The target is a bacterial DUF1330 domain-containing protein.

Target sequence: MSAFVIFDVDIHNPERYQDFIREVKPAIESAGARYLARGGPHKVHEGDWSPRRIVLIEFPSVQAWESFYNGPVYQGLKAVRDECSSARLVCVDGLAQ

Starting antibody Fv, numbered sequentially along each chain: VH: QITLKESGPTLVKPTQTLTLTCTFSGFLFTNGDIQLSWIRQPPGKALEWLASILADDLKFFNPSLKSRLTVTKDTSKNQVVLTMTNMDPVDTATYYCARTEFDEEKIEVTGIWGQGTLVTVSS VL: DIQMTQSPSSLSTSVGDRVTITCRASQDISSALAWYQQKPGKAPKLLIYAASNLYSGVASRFSGSGSGTDFTFTISSLQPEDVATYFCQQARRAPQTFGQGTKLEIK

Predicted structure:
Amino acid sequence: MSAFVIFDVDIHNPERYQDFIREVKPAIESAGARYLARGGPHKVHEGDWSPRRIVLIEFPSVQAWESFYNGPVYQGLKAVRDECSSARLVCVDGLAQ
Amino acid sequence: QITLKESGPTLVKPTQTLTLTCTFSGFLFTNGDIQLSWIRQPPGKALEWLASILADDLKFFNPSLKSRLTVTKDTSKNQVVLTMTNMDPVDTATYYCARTEFDEEKIEVTGIWGQGTLVTVSS
Amino acid sequence: DIQMTQSPSSLSTSVGDRVTITCRASQDISSALAWYQQKPGKAPKLLIYAASNLYSGVASRFSGSGSGTDFTFTISSLQPEDVATYFCQQARRAPQTFGQGTKLEIK
Repeated sequence: MSAFVIFDVDIHNPERYQDFIREVKPAIESAGARYLARGGPHKVHEGDWSPRRIVLIEFPSVQAWESFYNGPVYQGLKAVRDECSSARLVCVDGLAQ
Repeated sequence: QITLKESGPTLVKPTQTLTLTCTFSGFLFTNGDIQLSWIRQPPGKALEWLASILADDLKFFNPSLKSRLTVTKDTSKNQVVLTMTNMDPVDTATYYCARTEFDEEKIEVTGIWGQGTLVTVSS
Repeated sequence: DIQMTQSPSSLSTSVGDRVTITCRASQDISSALAWYQQKPGKAPKLLIYAASNLYSGVASRFSGSGSGTDFTFTISSLQPEDVATYFCQQARRAPQTFGQGTKLEIK
């Protein structure tokens, strides 16, 4: 059952963030995941919230996401992301495929 | 065959805004591993990276020039457009469009360059 | 910003000679270094990426080595068509930066 990871990223230093996204994309894809949305324009239709940069990633399972998230590769990359951005992220179980 | 071609004015007066267009062909600029960049080379000097744009519209700028630069894309026209404000004679350079991709082993490769366009800034 | 320093700034040698050009980064860039050839009035042509990988369609006489801060570019046997300026580029950290070049001439 697929899992979906949603990032809302407020980028403080875009050029340092470029270094992060250059390395994180291969890492994400090597973990068996794929990007479904990766920034770009968005529009808030309802609610009192102001997302910044939205990223949507599909993982093969919640377990696959948690193994990747807690692994040394992602934790090293997260340290870089934390230097240049603030993120909120959530992982959601998907419906049966 | 993948190609990139820069177009725009070759002569600009100081304080004017430069607009350059990179027209590309031979690939789709959609979500993926492709980055398009603007890079300039003043006569006899090193290349200087200006800006990059990803297929998902994330944009990056050289911090020393960021306040003067805008980059946009129009995928329906296969174009990326650079705008640089408040031109000065020191900005005289050949301006290149370049394409970076990941190879099969996920290694970044900037292998495709346009022929460049010389922009002279003078009174 | 990471500064890239090339040596020598110019070089004059004979057809068939081995040519060596070096590039030094002001900080550790691992292997994120590329080498380009540029002829007058032409766009740069990528020769080597990731310090040592030969780009598709590039002659095997060109090679690169190194990691960290010290990198070497070699032409094993200089050919007449190799007269050009050669320069390195780091892509480890934004802004991507370039060496000022080594002008290669034939005696």

All structures and mutation effects described here are computed predictions, not measurements.

## Variant 1: heavy-chain E105R

Heavy-chain E105 sits in CDR-H3 and has no consistent contact with the target. With E105R, the antibody is predicted to bind better than the starting design, and this variant becomes the baseline. The arginine finds no consistent partner either, so the contacts don't explain the gain.

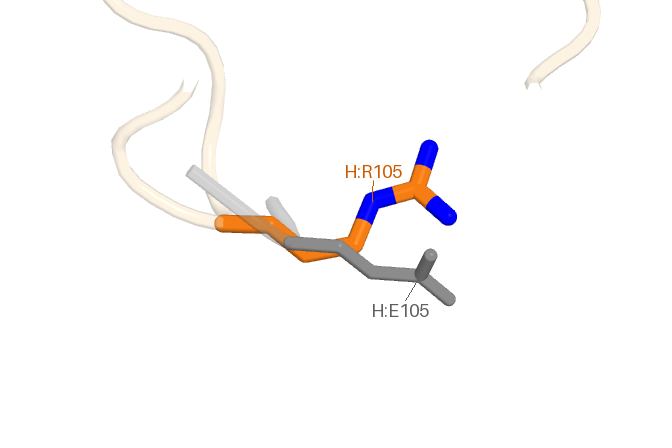
Heavy-chain E105R, with the old side chain in gray and the new one in orange; target residues, blue in close-ups, are too distant to appear here. In every panel, a dashed line is a polar contact in that particular model; the text goes by what most predictions agree on, which may be fewer bonds.

## Variant 2: light-chain A94S

In CDR-L3, light-chain A94 rests against target E15 and makes a backbone hydrogen bond to target D19. Predicted binding improves with A94S, so the mutation is kept. Serine preserves those contacts and adds a hydrogen bond to target Q18, while neighboring light-chain R93 gains a salt bridge to target D19. The hydroxyl probably helps by supplying a polar partner with very little extra bulk.

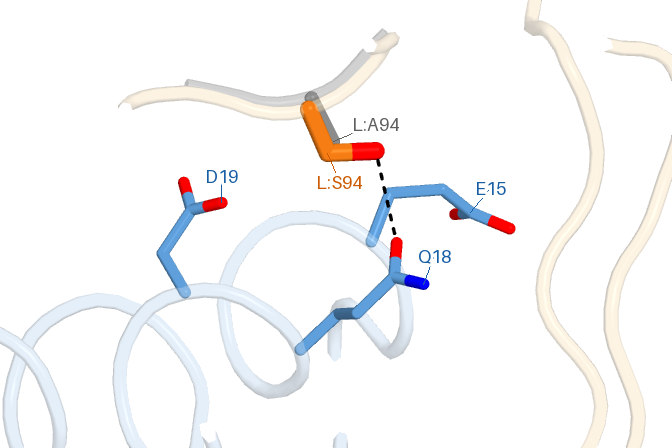
Light-chain A94S with target E15, Q18 and D19.

## Variant 3: heavy-chain G32S and light-chain Q96D

This variant combines heavy-chain G32S in CDR-H1 with light-chain Q96D in CDR-L3. Neither original residue reliably touches the target. The pair is predicted to bind better, and both mutations join the baseline.

Light-chain D96 forms a salt bridge with target R22, whereas heavy-chain S32 has no regular partner. Elsewhere, heavy-chain Q35 loses a hydrogen bond to target Q18, and heavy-chain K106 loses its salt bridge to target E29. The new charge pair is a plausible source of the gain, but neither mutation is tested alone.

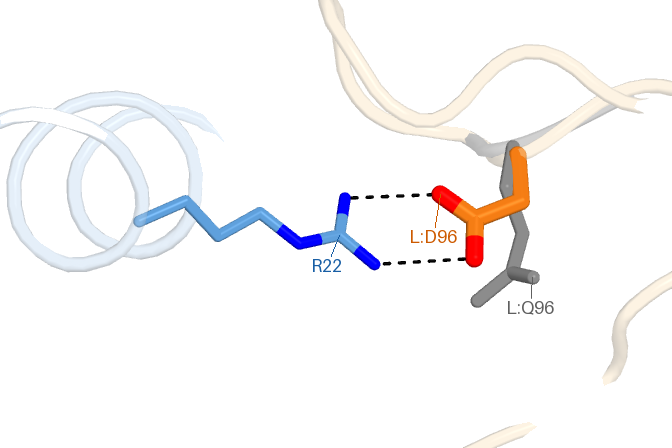
Light-chain Q96D with target R22.

## Variant 4: heavy-chain Q35E and F61N

Heavy-chain Q35 in CDR-H1 only grazes target Q18 and R22, and heavy-chain F61 in CDR-H2 makes a backbone hydrogen bond to target E15. Together, Q35E and F61N are predicted to bind worse than the baseline, so neither is kept.

The new contacts look favorable: E35 hydrogen-bonds to target Q18 and forms a salt bridge with target R22, and N61 retains the backbone bond. They don't account for the loss. Partly burying a charge or removing an aromatic ring could each carry a cost, and this variant cannot separate them.

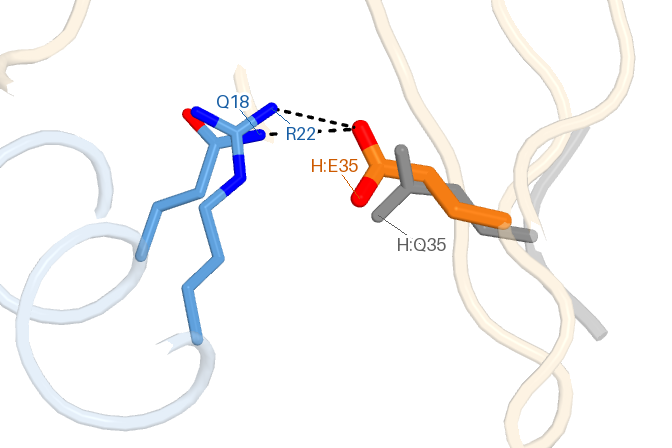
Heavy-chain Q35E with target Q18 and R22.

## Variant 5: heavy-chain D33Q

Heavy-chain D33 in CDR-H1 lies against target K25 and forms salt bridges with it and with target R38. The D33Q variant is predicted to bind far worse and is dropped. Its placement on the target is too uncertain to read contacts from. Glutamine is neutral and longer than aspartate, so the likely problem is losing a compact negative charge beside these basic residues.

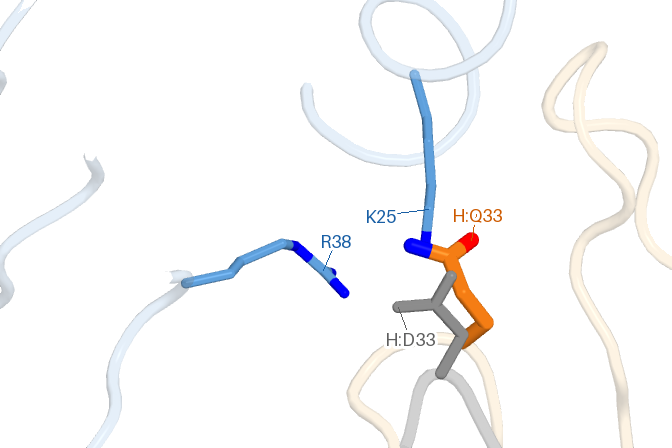
Heavy-chain D33Q laid onto the baseline pose, with target K25 and R38.

## Variant 6: heavy-chain L54E

Heavy-chain L54 in CDR-H2 makes only light contact with target I21 and R38. Predicted binding falls sharply with L54E, and the leucine stays. No reliable bound structure emerges. Glutamate might seem a good match for target R38, but a carboxylate is costly to strip of water, and beside nonpolar target I21 that cost may go unpaid.

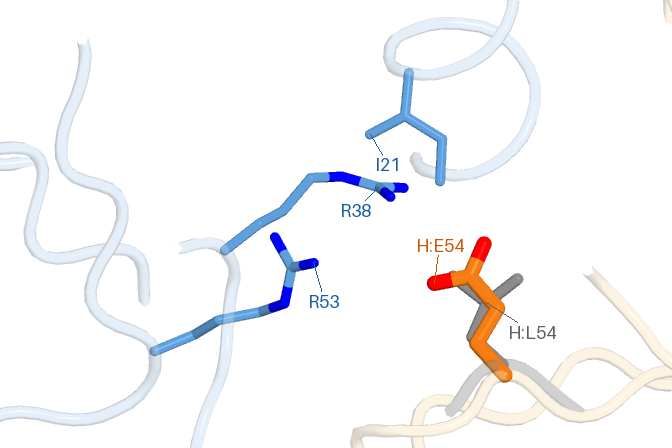
Heavy-chain L54E superimposed on the baseline pose, with target I21, R38 and R53.

## Variant 7: heavy-chain L54I

L54I replaces the same heavy-chain leucine, at the edge of target I21 and R38, with its isomer. This variant is also predicted to bind far worse, has no dependable pose and is discarded. Hydrophobicity alone therefore seems insufficient. Isoleucine branches closer to the backbone, and both results suggest that leucine's particular shape matters, perhaps in supporting the binder's own loops. Its faint target contacts don't explain so large an effect.

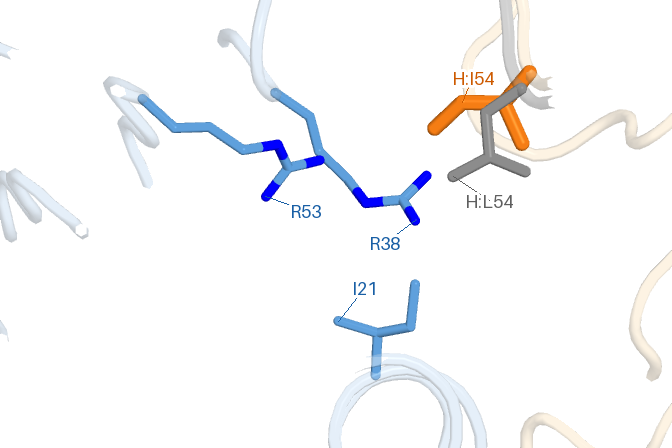
Heavy-chain L54I laid onto the baseline pose, with target I21, R38 and R53.

## Variant 8: heavy-chain L58Y

Further along CDR-H2, heavy-chain L58 nestles against target I11 and Y17. With L58Y, the antibody is predicted to bind far worse, so the baseline stands. The modelled complex is too uncertain to show what tyrosine touches. A reasonable guess is that its larger, rigid ring and polar hydroxyl fit poorly on a patch that accommodates leucine.

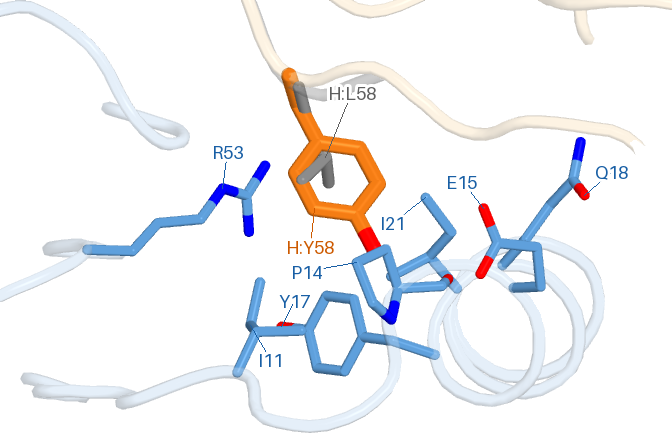
Heavy-chain L58Y placed on the baseline pose, with nearby target residues including I11, Y17, I21 and R53.

## Variant 9: light-chain S94H

Light-chain S94 touches target E15, hydrogen-bonds to target Q18 and has a backbone hydrogen bond to target D19. S94H causes a large drop in predicted binding, and serine is retained. There is no trustworthy pose to inspect. Since both alanine and serine fit here, the histidine ring probably crowds a spot where CDR-L3 runs close to the target helix.

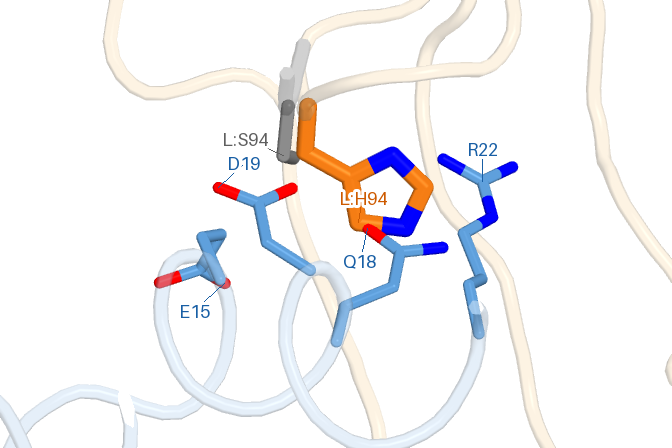
Light-chain S94H overlaid on the baseline pose, with target E15, Q18, D19 and R22.

## Variant 10: light-chain R93W

Light-chain R93 in CDR-L3 has mixed surroundings: it forms a salt bridge with target D19 but also leans on the like-charged target R16. R93W is predicted to bind about as well as the baseline and is not adopted. Tryptophan lies against target D19. That packing, along with relief from charge repulsion, may offset the lost salt bridge.

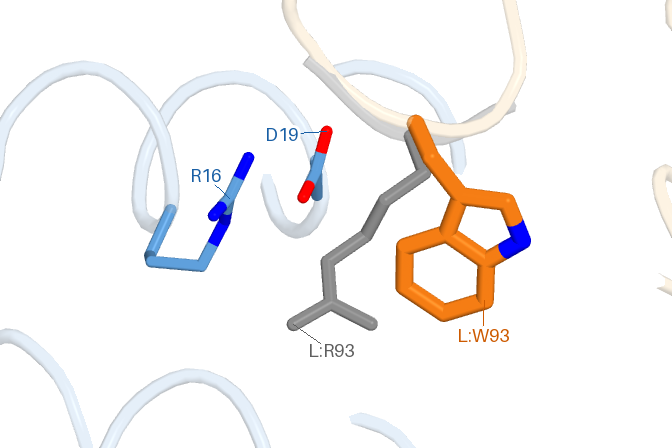
Light-chain R93W with target R16 and D19.

## Variant 11: light-chain R93G

Light-chain R93G removes the side chain that reaches target R16 and D19. The prediction is for worse binding, so arginine remains. Glycine makes only marginal contact with target D19. The repulsion is gone here too, but nothing replaces the salt bridge or the packing, and glycine may also loosen the loop.

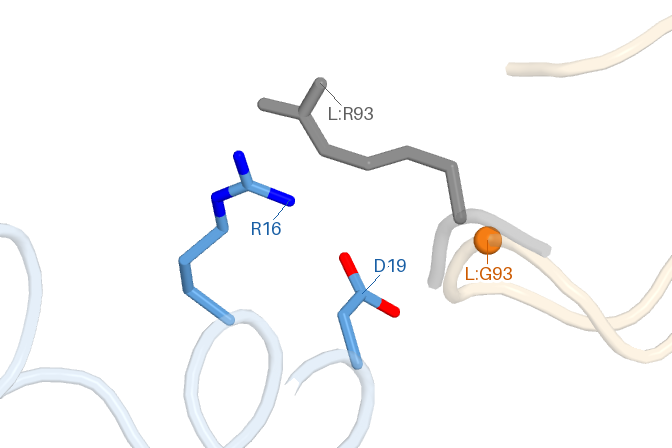
Light-chain R93G with target R16 and D19.

## Variant 12: light-chain R93H

Light-chain R93H puts a shorter, mostly neutral ring in place of the arginine contacting target R16 and D19. It is predicted to bind worse and is set aside. Histidine merely brushes those residues. Across the substitutions tried, this position seems to need substantial contact with target D19, through either arginine's charge or tryptophan's broad surface.

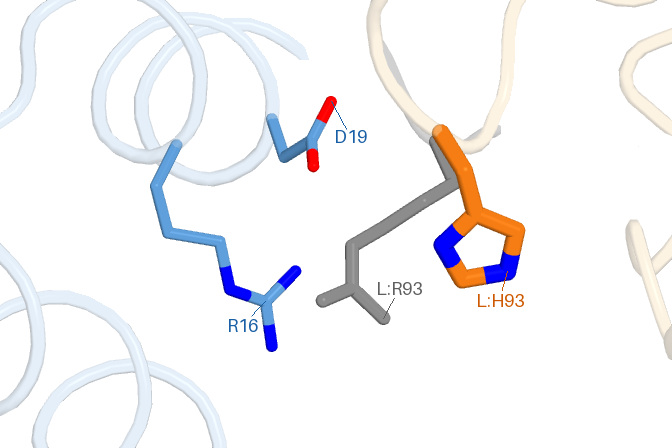
Light-chain R93H with target R16 and D19.

## Variant 13: heavy-chain E108N

Heavy-chain E108 in CDR-H3 lies along target R22 and forms a salt bridge with it. E108N weakens predicted binding and is not carried forward. Asparagine scarcely reaches target R22. Heavy-chain Q35 regains its hydrogen bond to target Q18, while heavy-chain K106 stops packing against target E29. The loss most likely reflects giving up both glutamate's charge and its reach.

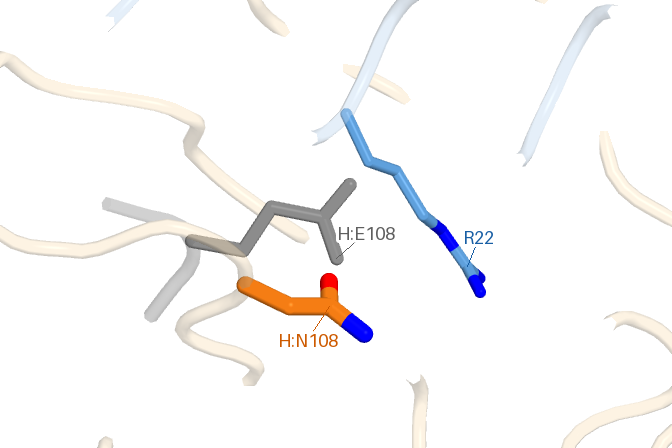
Heavy-chain E108N with target R22.

## Variant 14: light-chain R92Y

Light-chain R92 in CDR-L3 forms a salt bridge with target E23. The R92Y variant is predicted to bind worse, leaving the baseline unchanged. Tyrosine only skims target D19 and E23. Heavy-chain K106 recovers its salt bridge to target E29, but apparently that does not make up for the missing charge pair.

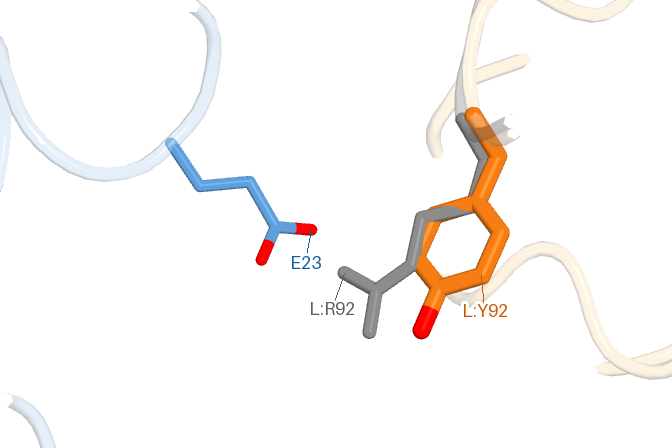
Light-chain R92Y with target E23.

## Variant 15: heavy-chain F102E

Heavy-chain F102 in CDR-H3 rests against target K25. With F102E, the antibody is predicted to bind better, and this becomes the baseline.

Glutamate still lies against target K25 and now forms salt bridges with it and with target R38. Nearby contacts shift as well: target K25 gains a salt bridge to heavy-chain E108 and loses the one to heavy-chain D33. Heavy-chain L58 picks up packing against target R53, and heavy-chain K106 loses its packing on target P26. An acid probably suits this basic patch because it adds charge pairing that phenylalanine cannot offer.

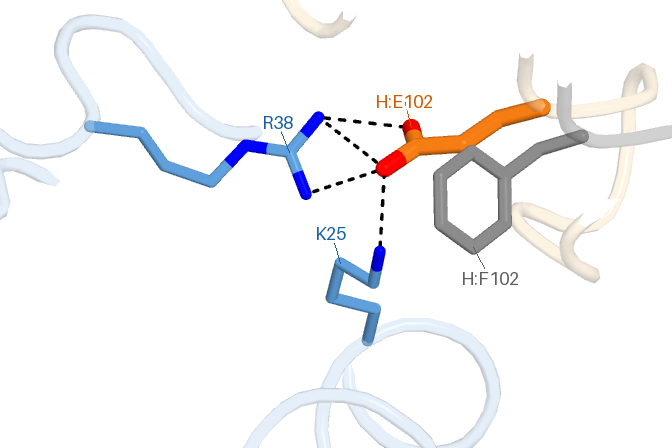
Heavy-chain F102E with target K25 and R38.

## Variant 16: light-chain R92Y on the updated baseline

R92Y is now made with heavy-chain E102 present. In this baseline, light-chain R92 both packs against target E23 and forms a salt bridge with it. Predicted binding is essentially unchanged, and arginine is kept. This time tyrosine sits against target E23, which may compensate for the lost charge pair. The contrast with variant 14 shows that a mutation's predicted effect can depend on the rest of the sequence.

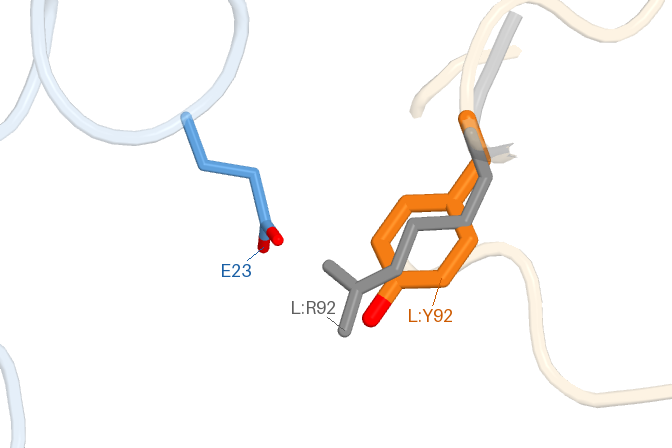
Light-chain R92Y on the updated baseline, with target E23.

## Variant 17: light-chain A91K

Light-chain A91 in CDR-L3 makes a backbone hydrogen bond to target R22. A91K is predicted to bind about the same, so alanine stays. Lysine keeps the backbone bond and adds packing against target R22, but it also brings like charges together. Heavy-chain K106 regains contact with target P26, while heavy-chain E108 loses its salt bridge to target K25. These gains and losses plausibly cancel.

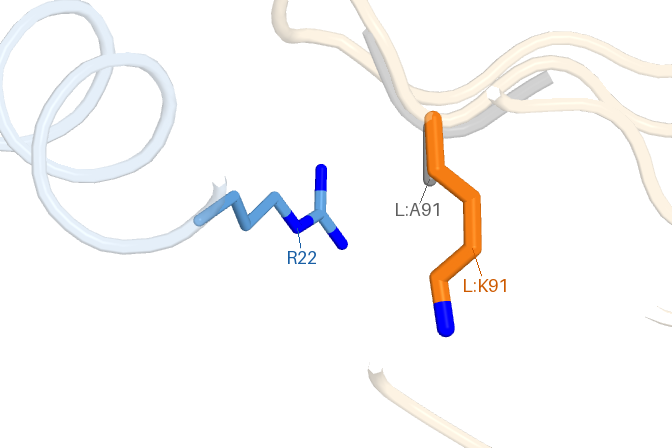
Light-chain A91K with target R22.

## The best design and what the target wants

The best design overall is variant 15, which carries heavy-chain G32S, F102E and E105R with light-chain A94S and Q96D. It is predicted to bind far better than the starting design, and its interface is modelled with confidence.

Final sequence: VH: QITLKESGPTLVKPTQTLTLTCTFSGFLFTNSDIQLSWIRQPPGKALEWLASILADDLKFFNPSLKSRLTVTKDTSKNQVVLTMTNMDPVDTATYYCARTEEDERKIEVTGIWGQGTLVTVSS VL: DIQMTQSPSSLSTSVGDRVTITCRASQDISSALAWYQQKPGKAPKLLIYAASNLYSGVASRFSGSGSGTDFTFTISSLQPEDVATYFCQQARRSPDTFGQGTKLEIK

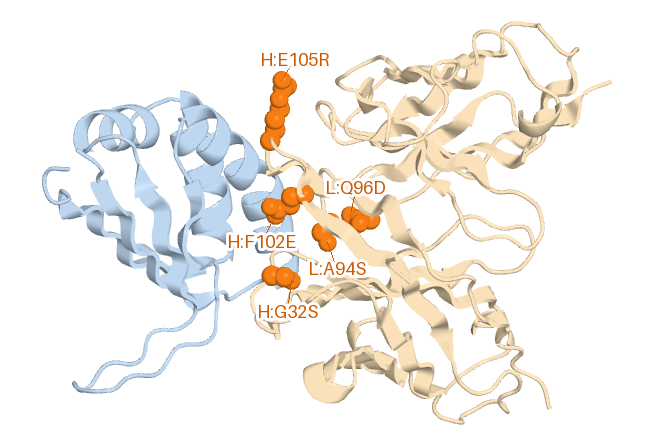
The whole final complex, with the target in pale blue, the binder in pale orange and side chains that differ from the start as orange spheres.

The predictions favor acidic side chains facing the target's basic residues. Heavy-chain D33, E102 and E108 together engage target R22, K25 and R38. Light-chain D96 also pairs with target R22, and heavy-chain D56 with target R53, though neither is tested in isolation. The target's acidic residues are met by basic ones: target E15 by heavy-chain K66, target D19 by light-chain R93 and target E23 by light-chain R92. At those two light-chain positions, a large aromatic residue can break even when it packs against the partner.

Shape appears to matter as much as charge. The predictions favor leucine at heavy-chain 54 and 58, beside heavy-chain F60, which covers target P14, E15 and Q18. At light-chain 94 they favor a small hydrogen-bonding residue, with serine the best of those tried.

The changes to avoid, on these predictions, are neutralizing heavy-chain D33 or E108, replacing either of those leucines, adding bulk at light-chain 94, and shortening light-chain 93 until it hardly reaches target D19. An added acid is not automatically favored either: heavy-chain L54E, and Q35E combined with F61N, are both predicted to bind worse despite a nearby target arginine.